# A minibinder interface with a Pseudomonas immunity protein

The starting design was a helical minibinder of 69 residues, modelled against an immunity protein from Pseudomonas.

Target sequence: MNTIKEIVNNESLEDIVTVFALLRSPPHLDMMIRRHNREAVQHGELEGAYTKLYEAGILVDGEKGLCIKGPNWKAPKFALEKRYT

Starting binder sequence: MSLEELVREFLEENREDWESGIDYDDFLLSFFLQYIIADDASNESIREFIELMEEIYEELLEEAEEEDD

The predicted pose of the binder on its target:
């Protein structure tokens, strides 16, 4: 089973970005999501999610185009519940 | 065991999976979820994990390609 496919199709975009933006740059994450759920991001929803998370202090800019945990970062429910591990 | 040793061991033990065409991004994110579940992973720990994964994966991939020469 492809765990990424399940996450992309079952979790909110904000929760997805909260975790995976730490690991992949925005263009990479956009491609990953489009591969499994194009409709979730076809109207610029990904950019909106990043904006919301930055404004909330959940993500901040890191190095080389990656985000790092902001002061208000919190693991989303799917990660805390080990739903996909 | 150091983080480097953990990452290397994991990649070596699962070489068949990522060499056989499993998308590296999906593999990496799956492993990242297993590692980062706890809220206590620091930004420095996460950066180190990412660098080690990329570095060791590239090393192992290049070794496999050189063996085909």

The binder's second helix laid Leu29, Phe32 and Leu33 on a hydrophobic patch that included target Ile4, Val19, Phe20 and Leu23. At one edge, binder Asp23 and Asp25 formed salt bridges with target Arg35 and Arg24, respectively. At the other, Asn43 in the binder's third helix packed against target Ile68 and Lys69 and hydrogen-bonded to the latter's backbone.

All structures and binding effects described here were computed, not measured. Residues belong to the binder unless marked as the target's.

## The second helix and Asn43

In the first trial, the D26F, L33T and N43M variant declined sharply in predicted affinity. The mutations replaced residues that had touched target Asn2 and Ile4, Phe20 and Phe78, and Ile68 and Lys69. No reliable binding arrangement emerged, so their effects could not be separated.

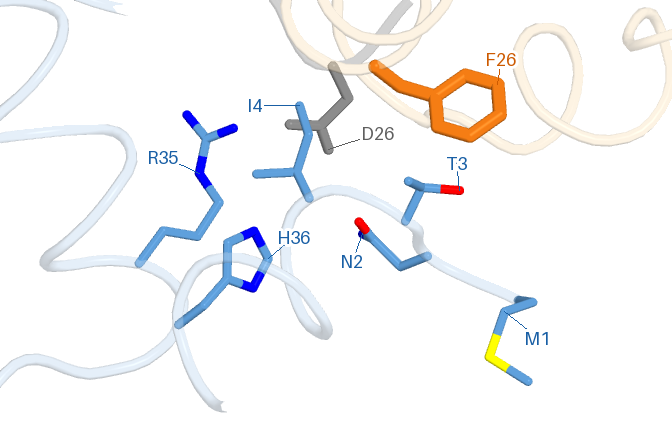
D26F is shown near target Asn2 and Ile4, with the old side chain gray, the new one orange and target residues blue. Throughout, dashed lines are the polar contacts of just the one model drawn; only those that persist from model to model count as bonds in the text.

The variant with D25E, L28M and N43I gave a large predicted affinity loss and could not be placed with confidence. Isoleucine lacks asparagine's amide, so losing the hydrogen bond to target Lys69 was one plausible cause.

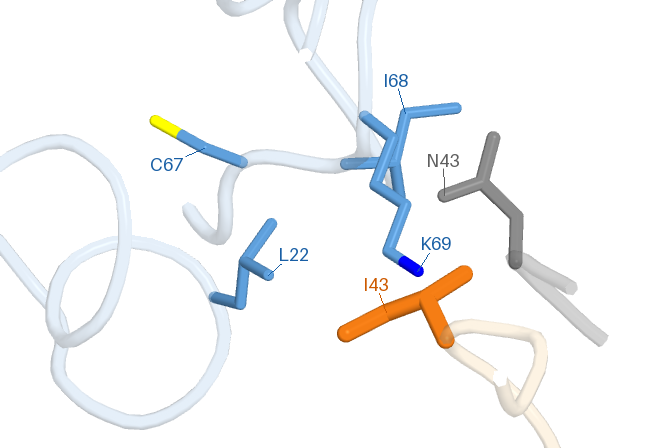
N43I is shown beside target Ile68 and Lys69.

Adding D25K, D26G and F32Q was expected to weaken binding. Lys25 gave up the salt bridge to target Arg24, Gly26 lost the hydrogen bond to target Asn2, and Gln32 kept only target Leu23 from phenylalanine's hydrophobic partners. The binder shifted, and the starting design remained the running best.

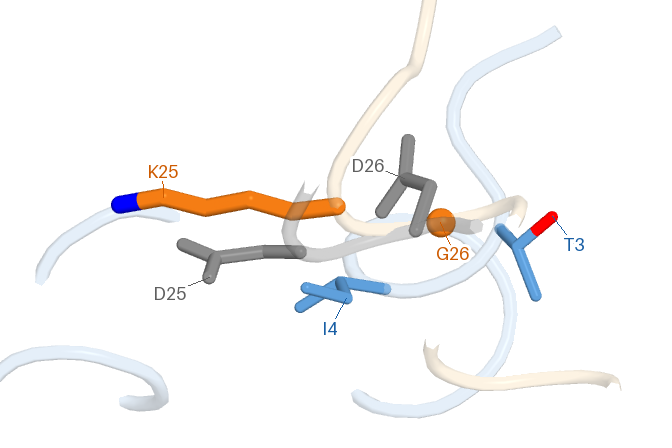
D26G and D25K are shown near target Thr3 and Ile4, with the old binder overlaid on the new pose.

For this binder, F27L, L28M and Q34E greatly helped predicted binding. Leu27 reached target Met1, and Met28 settled against target Leu23 and Arg24, where their predecessors had contributed little. Glu34 still touched target Thr85, while Asp25 and Asp26 gained hydrogen bonds to target His28 and Thr3. The helix probably fitted better overall, despite some lost packing at Leu29 and Leu33. All three mutations were carried forward.

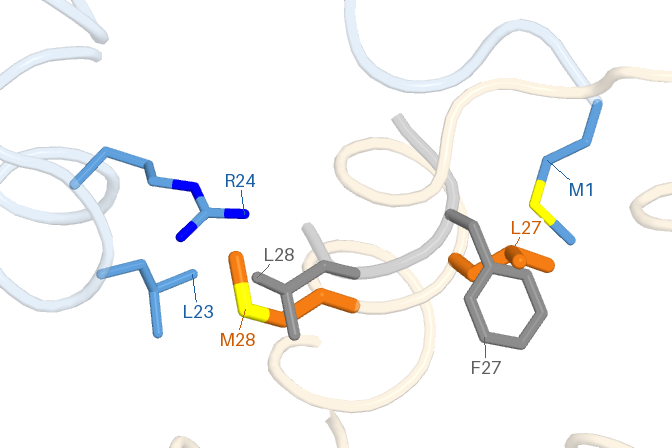
L28M and F27L are shown with target Met1, Leu23 and Arg24.

## The loops flanking the second helix

A41V, E48R and E62A were predicted to leave the binder better able to bind. Val41 kept alanine's backbone hydrogen bond to target Lys69, and positions 48 and 62 in the third helix made no lasting contact. New backbone bonds joined Leu33 and Glu34 to target Lys82, and Ala38 to target Lys69, suggesting an indirect benefit. This variant became the running best.

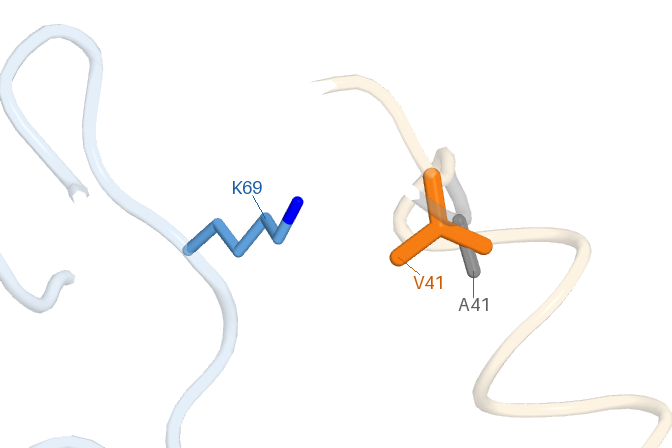
A41V is shown beside target Lys69.

When I22A, D39R and I56V were introduced, the modelled complex was much weaker. Arg39 lost aspartate's hydrogen bonds to target Lys69 and Ala75, and the backbone bonds from Leu33, Glu34 and Ala38 also disappeared. Positions 22 and 56 had made little or no contact, pointing tentatively to a disturbed loop around position 39.

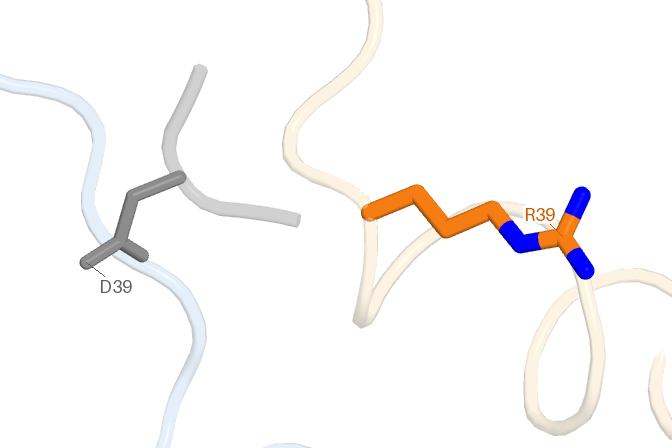
D39R is shown with the old binder overlaid on the new pose and no target residue near enough to draw.

## The hydrophobic patch and its polar edges

For the L29V, F32H and I37A variant, computed affinity fell steeply. Val29 retained contact with target Ile4 and Phe20, but Ala37 scarcely reached target Val19, Trp73 and Ala79, which isoleucine had covered. His32 bonded to the backbone of target Val19 while bringing a polar ring against target Leu22 and Leu23. Positions 32 and 37 seemed the likelier causes.

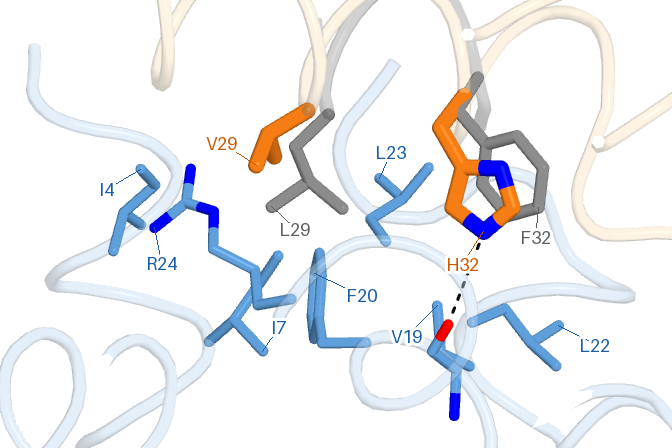
L29V and F32H are shown with target Ile4, Val19, Phe20 and Leu23.

Combining D25L, L29V and N43Y produced a large predicted loss. No dependable pose remained to inspect, although leucine could not reproduce Asp25's polar bonds to target Arg24 and His28, and tyrosine may have fitted poorly beside target Ile68 and Lys69.

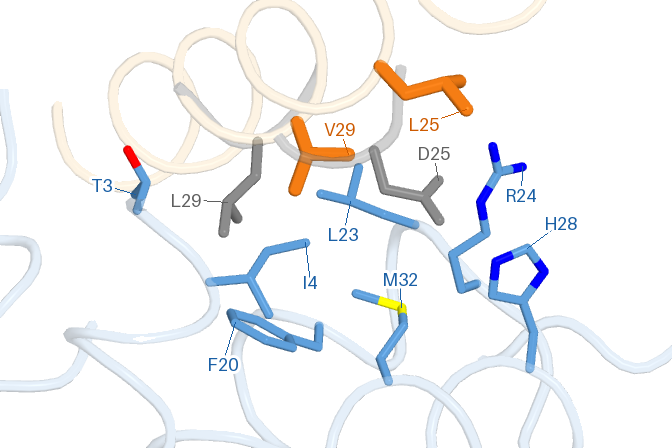
L29V and D25L are shown near target Ile4, Phe20 and Arg24, with the variant overlaid on the earlier pose.

Adding I22E, D26E and V41A was expected to make binding weaker. Glu22 made no stable contact, Glu26 kept the bonds to target Thr3 and Ile4 but left target Met1, and Ala41 still bonded to target Lys69. The cost may have lain elsewhere, as the backbone bonds to target Lys82 and from Asp39 to target Lys69 were lost.

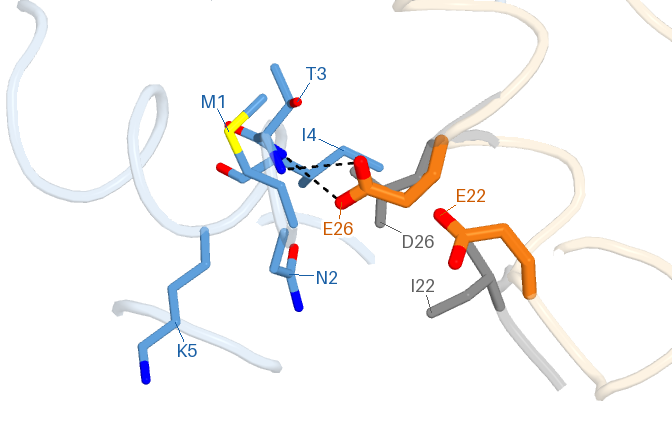
D26E and I22E are shown beside target Met1 through Lys5.

D25L, S30N and A38D strongly hindered predicted binding. Leu25 merely rested against target Arg24, Asn30 lost serine's hydrogen bond to target Thr3, and Asp38 preserved the backbone bond to target Lys69. New salt bridges from Asp23 and Asp26 apparently did not compensate.

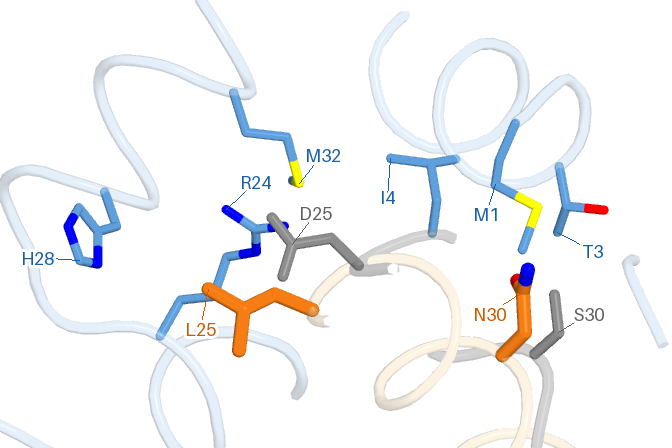
D25L and S30N are shown with target Met1, Thr3, Arg24 and His28.

The D23W, D25I and D39W variant was predicted to be far less able to bind. It lost the salt bridges to target Arg35 and Arg24, along with position 39's bonds to target Lys69 and Ala75. Ile25 touched target Arg24, but neither tryptophan found a steady partner, suggesting that hydrophobic bulk did not suit these polar edges.

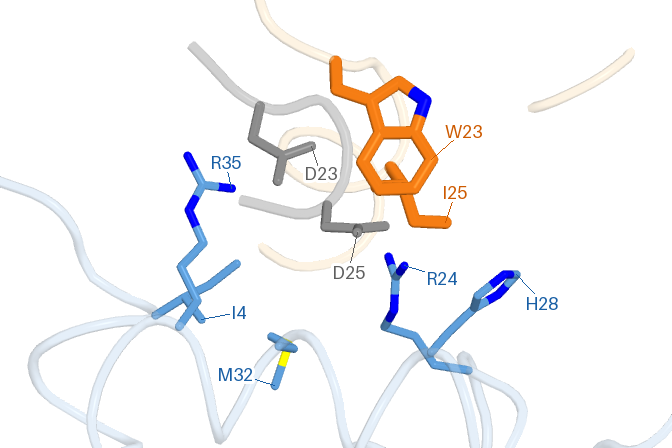
D25I and D23W are shown with target Arg24, His28 and Arg35.

## The target's Lys69 strand and amino terminus

When D39N, V41N and N43V were introduced, the modelled complex weakened greatly and its geometry became uncertain. Each original residue had bonded to target Lys69. Positions 39 and 41 had used their backbones, whereas Asn43 had used a side-chain amide, which made its replacement a likely contributor.

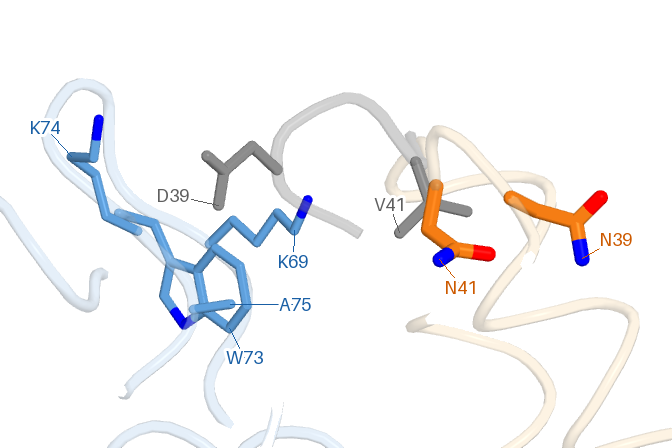
D39N and V41N are shown near target Lys69 and Ala75, with the variant overlaid on the earlier pose.

For the D26Y, M28W and D39W variant, predicted affinity dropped sharply. Tyr26 exchanged the bonds to the backbone of target Thr3 and Ile4 for one to target His36, and Trp39 lost contact. Trp28 lay against target Leu23 and Arg24, but that packing apparently could not offset the losses.

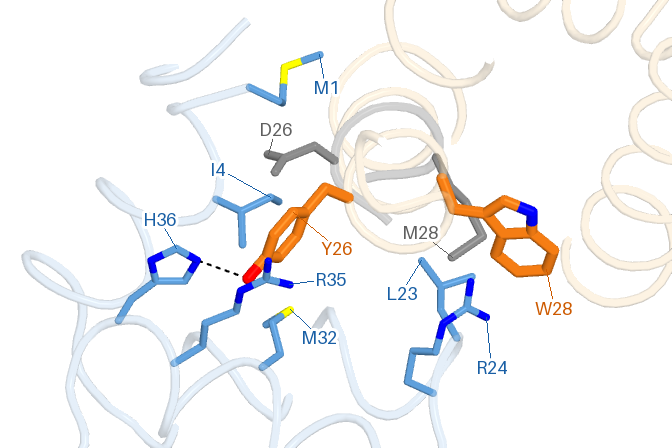
D26Y and M28W are shown with target Ile4, Leu23, Arg24 and His36.

The D26Y, F32V and A38V variant gave a large computed loss. Tyr26 again turned to target His36, the smaller Val32 no longer reached target Val19, and Val38 lost the backbone bond to target Lys69. Aspartate suits the exposed backbone amides at the start of a helix, as at target Thr3 and Ile4, which may explain why tyrosine substituted poorly.

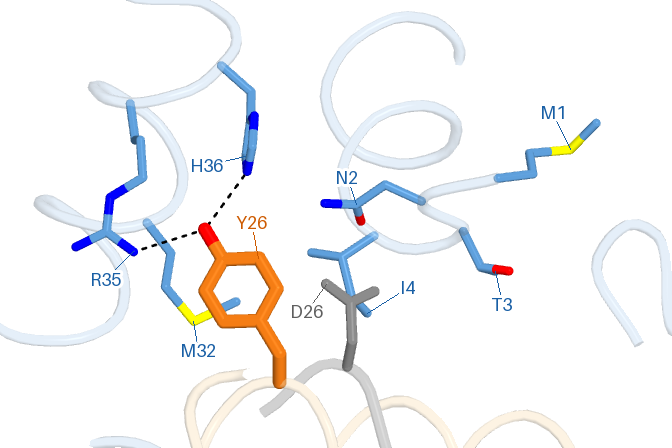
D26Y is shown with target Thr3, Ile4, Met32 and His36.

Adding F10W, L29V and M53F was expected to tighten binding. Trp10, in the first helix, gained contact with target Met1, as did Ile22. Val29 kept leucine's partners, target Ile4 and Phe20, and position 53 stayed clear of the target. Fuller packing around target Met1 was a plausible explanation, although no mutation was tested alone. All three entered the running best.

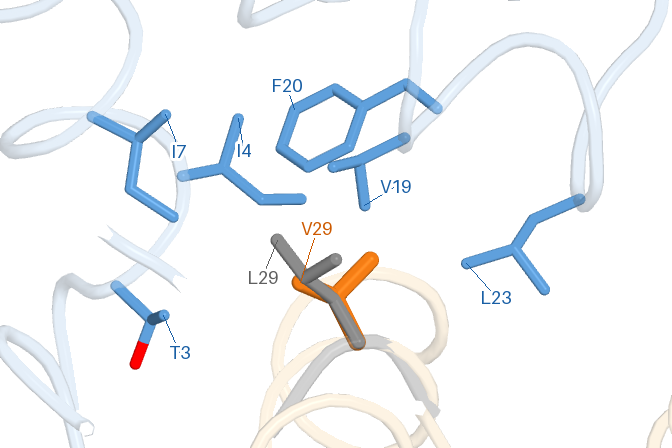
L29V is shown with target Ile4 and Phe20.

For this binder, I22V, A38G and D39S were roughly neutral for predicted binding. Val22 still touched target Met1, and Gly38 kept the backbone bond to target Lys69. Ser39 lost aspartate's hydrogen bonds, suggesting that these were dispensable here with a small replacement. The mutations were not retained.

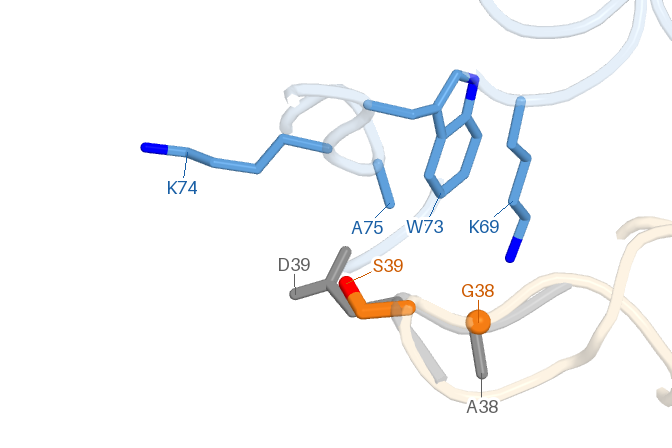
D39S and A38G are shown with target Lys69, Trp73 and Ala75.

## The surface around target Leu23 and Arg24

E16D, M28E and D39R were predicted to leave the binder less able to bind. Position 16 remained out of contact, and Glu28 traded packing against target Leu23 for a salt bridge to target Arg24. Arg39 again disengaged, and Ile37 lost target Val19 and Ala79, so disruption of the loop may have outweighed the new charge pair.

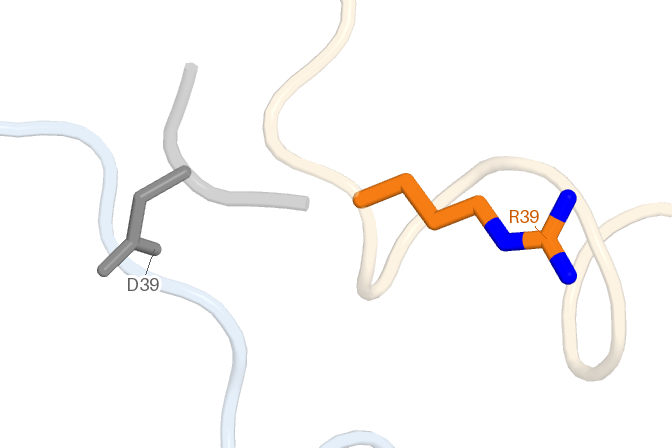
D39R is shown with the old binder overlaid on the new pose and no target residue within drawing range.

When D17L, V29Y and F32R were introduced, the modelled complex was far weaker. Position 17 only grazed target Met1, before and after. Tyr29 reached further across the target, but Arg32 abandoned target Val19 and Leu23, and Trp10, Ile22 and Asp26 lost target Met1. A charge probably suited the hydrophobic patch poorly, and tyrosine's bulk may have displaced the helix.

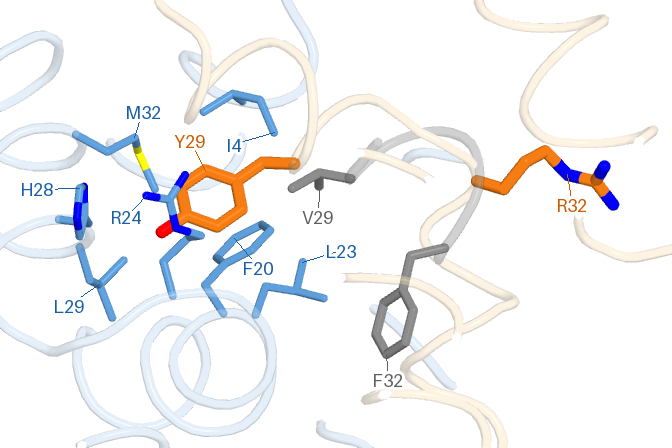
V29Y and F32R are shown with target Ile4, Phe20, Leu23, Arg24 and Met32.

## The complete interface

The best design overall carried F10W, F27L, L28M, L29V, Q34E, A41V, E48R, M53F and E62A. It was predicted to bind far better than the starting design, with a confidently modelled interface.

Final binder sequence: MSLEELVREWLEENREDWESGIDYDDLMVSFFLEYIIADDVSNESIRRFIELFEEIYEELLAEAEEEDD

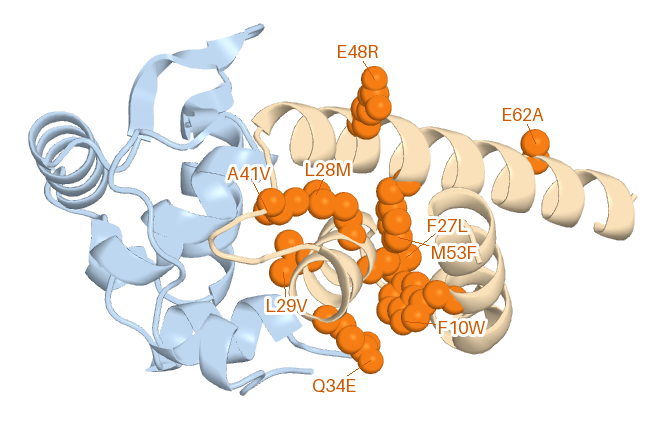
The final complex is shown with the target pale blue, the binder pale orange and side chains that differ from the start as orange spheres.

The predictions favored a hydrophobic centre, with Met28, valine or leucine at position 29, Phe32 and Ile37 covering target Ile4, Val19, Phe20, Leu23 and Trp73. They also favored nonpolar packing around target Met1, supplied by Trp10, Ile22 and Leu27.

At the edges, they favored short polar side chains: Asp23 and Asp25 facing target Arg35 and Arg24, Asp26 and Ser30 beside target Thr3, and Asn43 at target Lys69. Backbone bonds from the binder's loop to that lysine completed the interface.

The changes to avoid were replacing Asp25, Asp26 or Asn43, making position 32 smaller or polar, and placing arginine or tryptophan at position 39. Every variant lacking Asn43 lost a reliable pose. Because mutations were always made in groups, these preferences remained inferences from recurring patterns.